# Mutating a minibinder against a gliding motility-associated protein

The target is a gliding motility-associated C-terminal domain-containing protein from Cytophagales, possibly just one domain of it.

Target sequence: MTVNGDNINDTWYIKNIEYYPNCRIQVFTRWGNKVYESTGYNEPWNGTYNGKPLPMAAYYYIIDLGMNEKPVSGSITLIK

Starting binder: SLSPREMRRLKFRLAAQGARPILREIFKEVKSRAERRMIAANLINNLAKFFGVSKKAKRKLFEKVWREL

Structure prediction before any mutation:
Amino acid sequence: MTVNGDNINDTWYIKNIEYYPNCRIQVFTRWGNKVYESTGYNEPWNGTYNGKPLPMAAYYYIIDLGMNEKPVSGSITLIK
Amino acid sequence: SLSPREMRRLKFRLAAQGARPILREIFKEVKSRAERRMIAANLINNLAKFFGVSKKAKRKLFEKVWREL
Repeated sequence: MTVNGDNINDTWYIKNIEYYPNCRIQVFTRWGNKVYESTGYNEPWNGTYNGKPLPMAAYYYIIDLGMNEKPVSGSITLIK
Repeated sequence: SLSPREMRRLKFRLAAQGARPILREIFKEVKSRAERRMIAANLINNLAKFFGVSKKAKRKLFEKVWREL
């Protein structure tokens, strides 16, 4: 997946996620704190938490596509 | 066919499989064992809350994940 968070209005793009309306998505800080969660990707994440921009840093995601398969996980870096 | 409780536990266990690679990546930069355990516990606790599993199921899976790291 290609993610770019270097613009104020950027949202996290997840390729082909529209095919998985029952997906479960969670994003965490390096400290294990959740900053985003969703069922489906109808309100894409724009790098905010509680309405405030998150710091420039690496963040970690787990995506359950709704299949009985290993989830997709990785990291994204928010940059200005 | 799985009951709702069994489905929640399955989803929790699958999500924890995804937690392992990201914890290993974080641990490249976080070296303190105490901090590593705190991070893993936070992550597993958040997954447990999200999937609605019991405290017992959370502790069991956390110890398994921690042992394997």

All structures and binding outcomes here are predictions, with no experimental measurement behind them.

Round 1. N42Y, L43V, L47Y and F50M all lie in binder helix 2, where the original residues touch target W31/G32, F28, I62 and R24/Q26/E37, respectively. Predicted affinity falls sharply. No reliable complex emerges, so the loss cannot be traced to any one mutation.

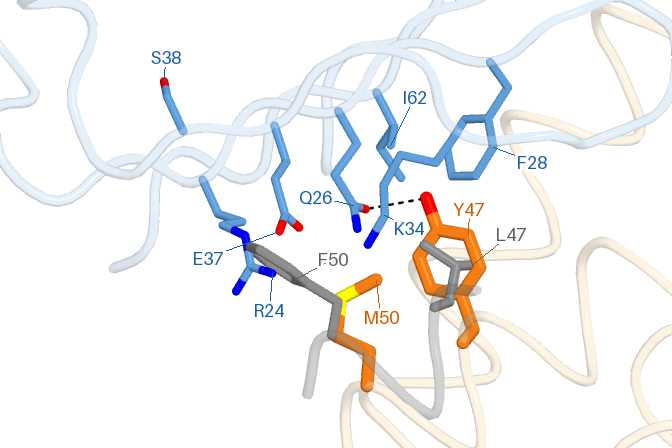
F50M and L47Y near target R24, Q26, F28 and I62, with old side chains gray, new ones orange and target residues blue. The close-ups each come from a single predicted structure, whose polar contacts are dashed; the discussion ignores those that don't recur across predictions.

Round 2. K11E and L14A change helix 1 residues that graze target D64/G66 and E69/P71, while I39L and F50L change helix 2 residues resting on target W31 and R24/Q26/E37. The calculation strongly disfavors the set. Binder L39 still reaches W31, but L50 loses R24 and E11 makes no lasting contact. Lost packing and a carboxylate near the acidic D64 may both contribute.

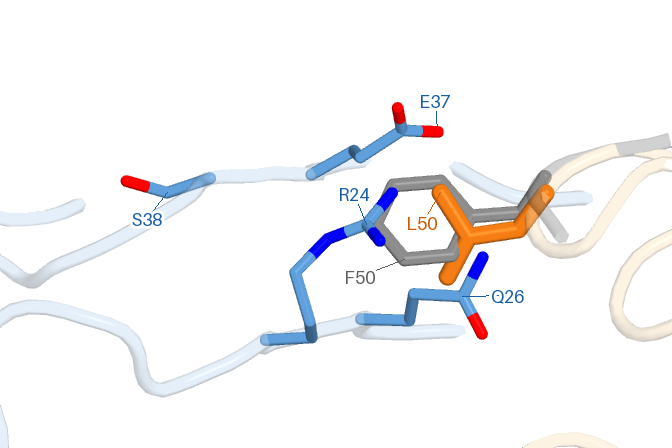
F50L with target R24, Q26, E37 and S38.

Round 3. A15F enlarges a helix 1 residue that skims target I62 and P71, and I39K puts a charge against target W31. Computed binding drops steeply, and the binder's placement becomes uncertain. Crowding by the new ring or loss of the isoleucine's hydrophobic contact could be responsible.

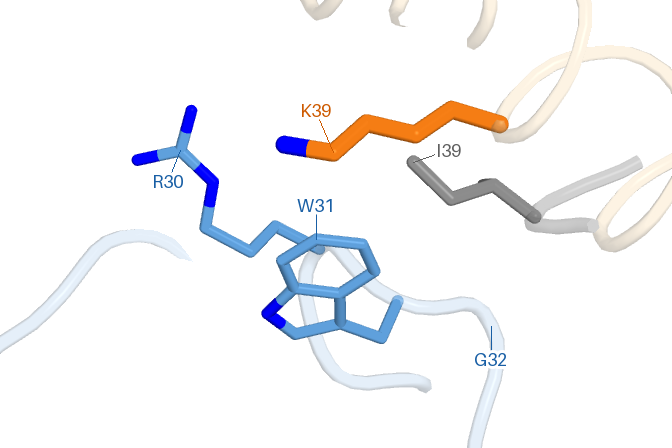
I39K with target R30, W31 and G32.

Round 4. E25W replaces a helix 1 residue lying against target Y60, and N42Q lengthens the amide that hydrogen-bonds to the backbone of target W31. The modelled interaction gets much weaker. Binder W25 retains Y60, while Q42 bonds to target N33 instead of W31. The extra methylene may spoil the original hydrogen-bond geometry, though the tryptophan could share the blame.

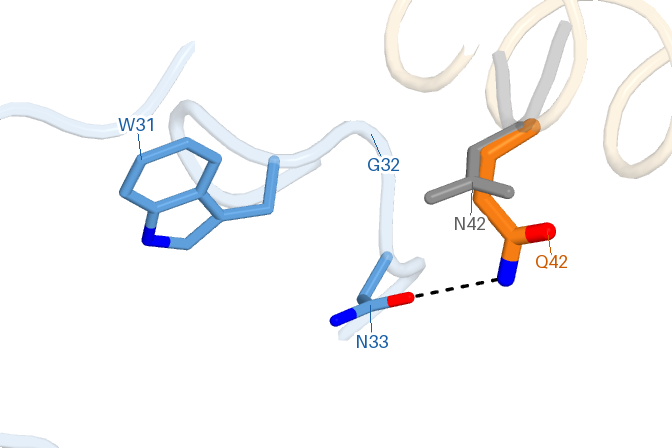
N42Q with target W31, G32 and N33.

Round 5. K11F alters the residue bordering target D64 and G66. With it come I39W, N42Y and N46L, along the helix 2 face that meets target F28, W31 and G32. The combination is heavily disfavored by the calculation, which settles on no trustworthy arrangement. Removing both asparagines plausibly costs their hydrogen bonds to the backbone of the target's W31–G32 loop.

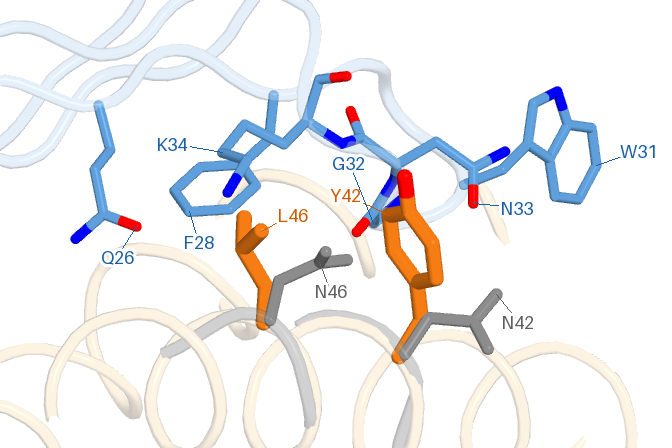
N46L and N42Y laid onto the parent's pose, near target F28, W31 and G32.

Round 6. G18Y changes a helix 1 glycine whose backbone hydrogen-bonds to target S73, and I39Y puts a ring next to target W31. Predicted affinity is far lower, with no dependable docking. A helix this close to the target strand may have no room for tyrosine at 18, but that mutation is not tested alone.

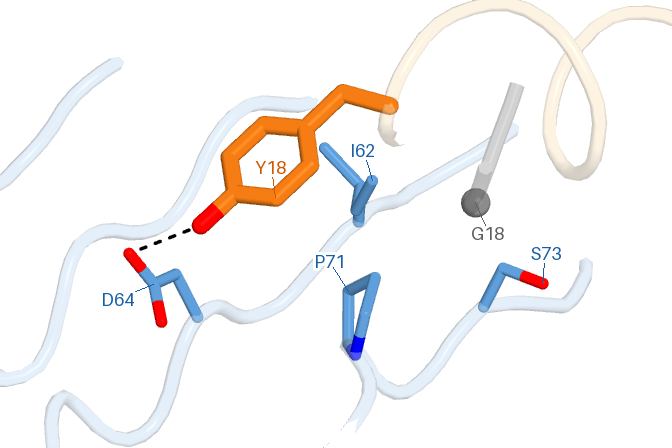
G18Y with target I62, D64, P71 and S73.

Round 7. A15L enlarges the alanine near target I62 and P71, and L43T shortens the helix 2 residue against target F28. Computed binding is about unchanged, so the parent stays. Binder T43 still meets F28, L15 finds no steady partner, and helix 1 picks up contacts with target N68, E69 and S73. Position 43 apparently tolerates a smaller, more polar residue here.

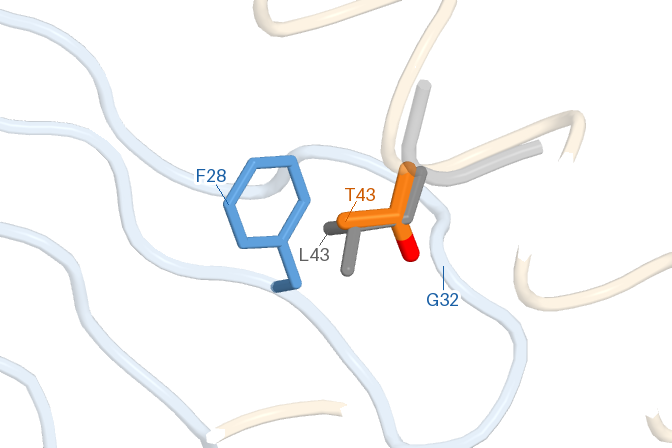
L43T with target F28 and G32.

Round 8. L10A trims a helix 1 residue that brushes target N68, and F51Y adds a hydroxyl to the helix 2 ring against target R24. Predicted affinity rises, and this variant becomes the parent. Binder Y51 keeps R24 and gains a hydrogen bond to target D64, while A10 makes no sustained contact. The new bond is the likeliest explanation, although the mutations arrive together.

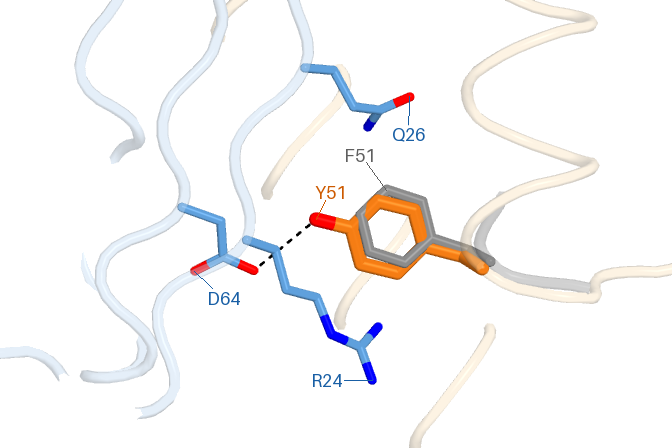
F51Y with target R24, Q26 and D64.

Round 9. L14R replaces a leucine now touching target N68 and E69, and F50M replaces the ring spanning target R24, Q26 and E37. The modelled interaction gets stronger, and both mutations carry forward. Binder M50 gives up E37, keeps R24 and Q26, and adds a backbone hydrogen bond to R24. Binder R14 only brushes the target's M67–P71 loop. Methionine's flexibility may let the helix sit closer, and arginine may suit this loop's acidic surroundings.

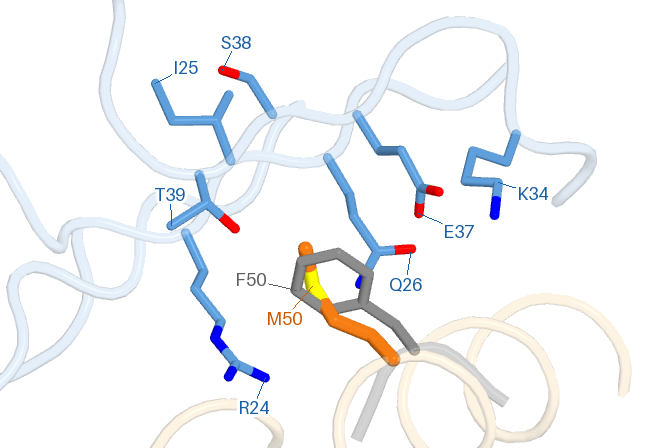
F50M with target R24, Q26, E37 and their neighbors.

Round 10. R14K swaps the basic residue beside the target's M67–P71 loop, and M50F restores the ring against target R24 and Q26. Computed binding goes down. Binder K14 actually gains a salt bridge to target D64 and hydrogen bonds to the loop, but position 50 loses its backbone bond and binder Y51 loses its packing against R24. This suggests that methionine fits better at 50, without proving it.

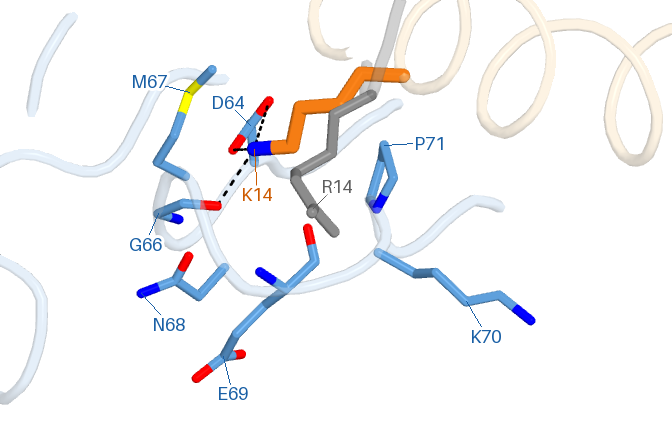
R14K with target D64 and the loop from G66 to P71.

Round 11. E35K reverses a helix 2 charge at the fringe of target W31, and M50R changes the residue lying on target R24 and Q26. Predicted affinity holds roughly level, and the parent is retained. Binder K35 has no stable partner. Binder R50 forms a salt bridge with target E37 and hydrogen bonds to target S38 and T39, but its charge sits near R24, which may cancel those gains.

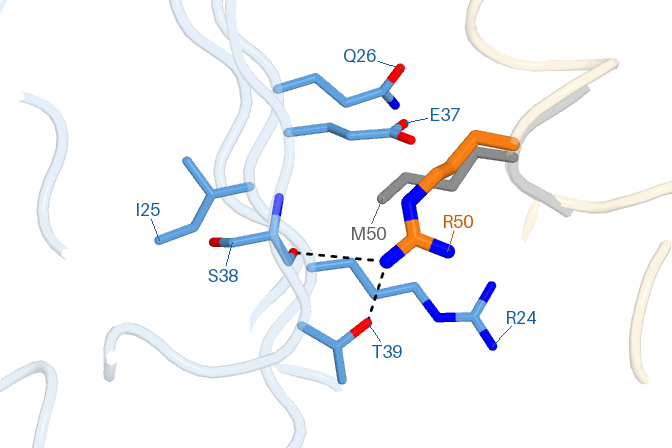
M50R with target R24, Q26, E37, S38 and T39.

Round 12. I22D changes a helix 1 residue nestled against target Y60, I62, S73 and G74, and M50Y changes the partner of target R24 and Q26. The calculation disfavors the pair by a wide margin and cannot place the binder with confidence. Burying a carboxylate on a largely hydrophobic patch is the more obvious suspect.

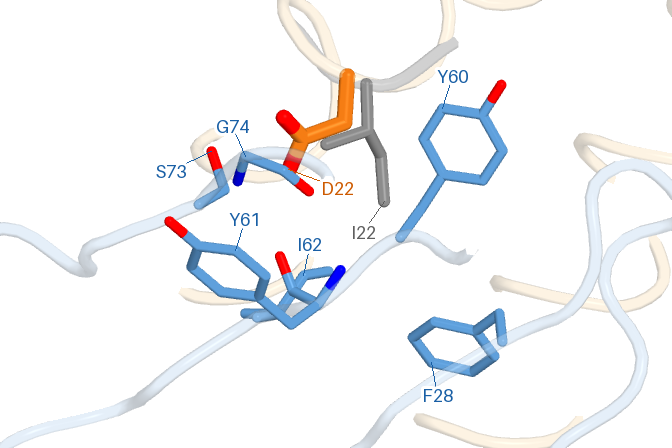
I22D laid onto the parent's pose, near target F28, Y60, I62, S73 and G74.

Round 13. I26W enlarges the helix 1 residue against target R30 and Y60, and I39M changes the partner of target W31. The modelled interaction weakens greatly. Binder W26 extends to target W31 and G32, and M39 keeps W31, but binder N42 and N46 lose their packing on target G32 and F28. The indole may be displacing helix 2.

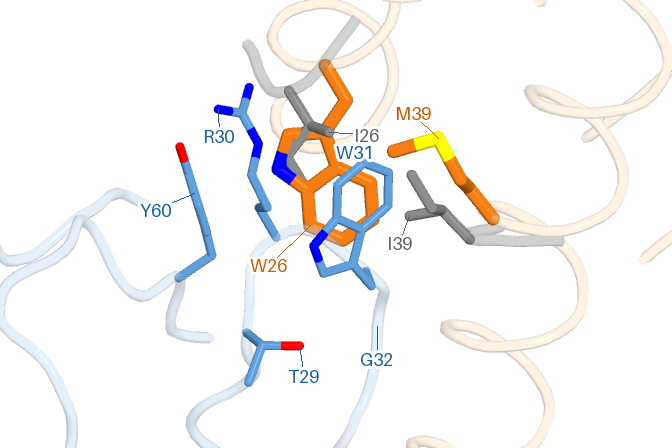
I26W and I39M with target R30, W31, G32 and Y60.

Round 14. In helix 1, K11R changes a residue without a steady partner, G18A adds a methyl beside target S73, and E29D shortens the salt-bridge partner of target R30. In helix 2, L43F puts a ring against target F28. The calculation favors the set, which becomes the parent. Binder R11 forms a salt bridge with target D64, bonds to the backbone of target N22 and touches target M67, despite sitting near R24. Binder F43 covers F28 and G32, A18 keeps the S73 bond, and D29 only grazes R30. The gain probably comes from R11, F43 or both.

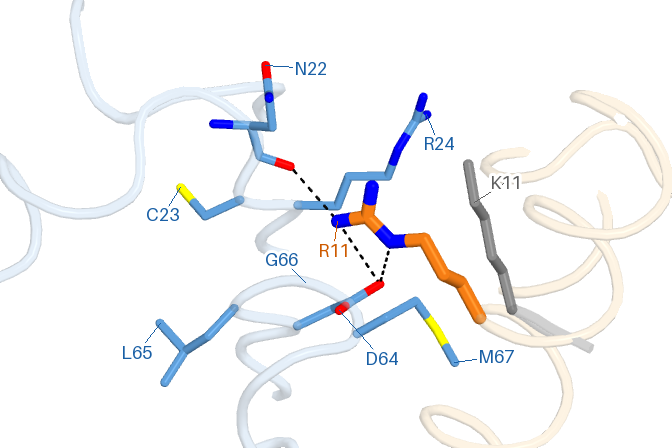
K11R with target N22, R24, D64 and M67.

Round 15. R14A removes a side chain that now bonds to the backbone of target G66 and E69 and lies against M67 and P71. K64E changes a binder helix 3 residue with no regular target contact. Predicted affinity falls. Binder E64 also stays clear, A14 merely skims P71, and R11 loses its bond to target N22. Arginine at 14 probably helps anchor this end of helix 1.

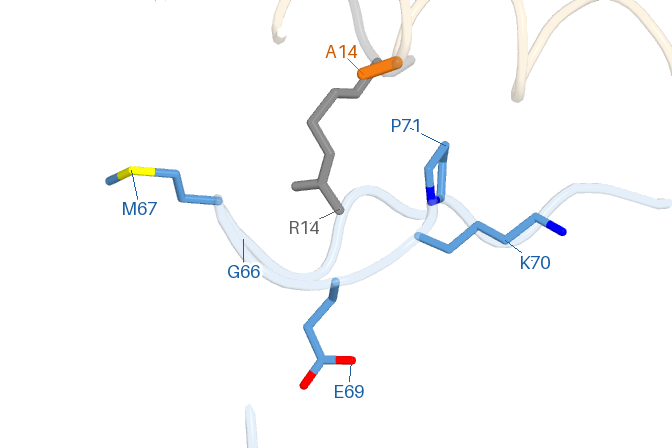
R14A with target G66, M67, E69, K70 and P71.

Round 16. I22W enlarges the residue against target Y60, I62 and S73, and N42T shortens the one bonded to target W31. Computed binding goes down sharply. Binder W22 reaches target F28 but leaves S73, T42 loses the hydrogen bond, and binder M7 and A10 come away from target M67. Either a shifted helix 1 or the missing bond could explain the drop.

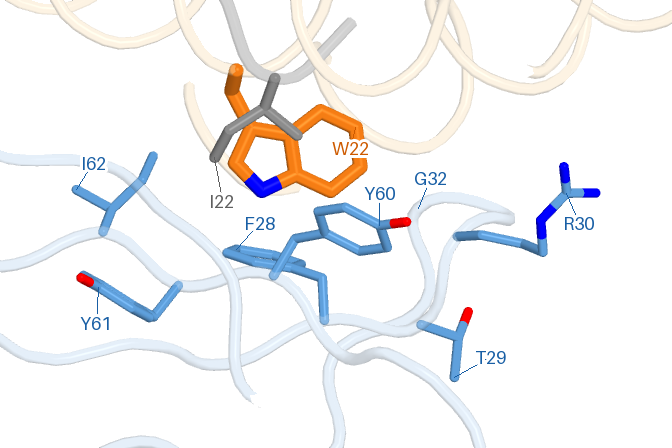
I22W with target F28, Y60, I62 and nearby residues.

Round 17. I39F puts a ring against target W31, and F43L returns leucine to the site on target F28 and G32. The modelled interaction is far weaker. Binder F39 spreads across target R30, W31 and G32, while L43 loses G32 and binder M7 and A10 lose target M67. Since leucine served at 43 in earlier parents, poor fit at 39 may be the larger problem.

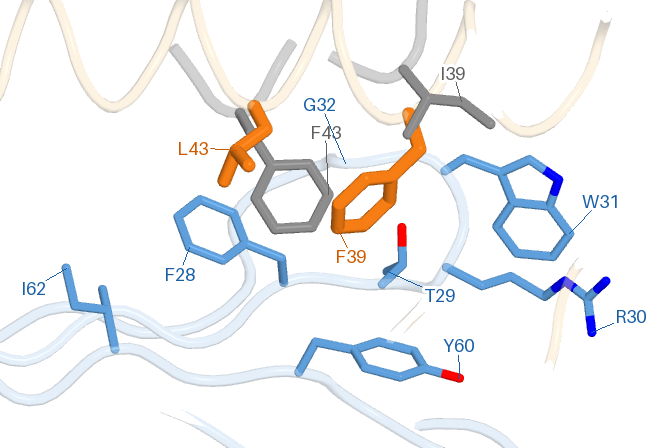
I39F and F43L with target F28, R30, W31 and G32.

The best design comes from round 14 and carries L10A, K11R, L14R, G18A, E29D, L43F, F50M and F51Y. Its predicted binding is far stronger than the starting binder's, and its interface is modelled with confidence.

Final binder: SLSPREMRRARFRRAAQAARPILREIFKDVKSRAERRMIAANFINNLAKMYGVSKKAKRKLFEKVWREL

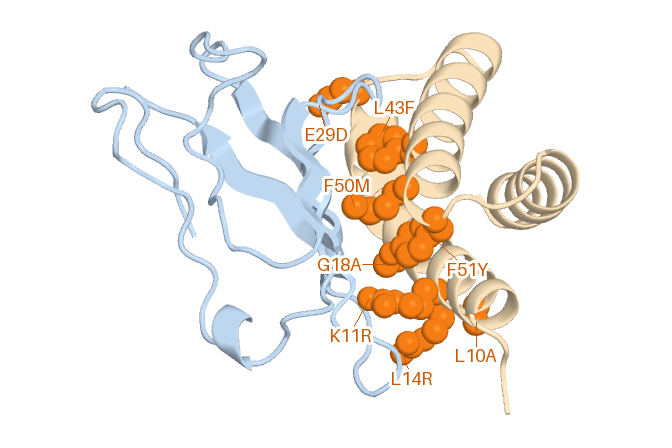
The final complex, with the target pale blue, the binder pale orange and side chains that differ from the start as orange spheres.

The predictions favor a hydrophobic center, with binder I22, I26, F43 and L47 covering target F28, Y60 and I62, and a small residue at binder position 18 beside target S73. At the target's W31–G32 loop, they favor binder I39 for packing and N42 and N46 for hydrogen bonds to the backbone. Every variant altering 39 or 42 has much lower computed binding, though always in company with other mutations.

Toward target D64 and the following loop, the calculation favors hydrogen-bond donors: arginines at binder positions 11 and 14 and tyrosine at 51. Flexible methionine at 50 suits target R24 and Q26, with arginine apparently tolerated. The predictions argue against charge at binder positions 22 and 39, large rings at 18, 22, 26 and 39, and truncating R14, even where a bulkier residue would touch more of the target.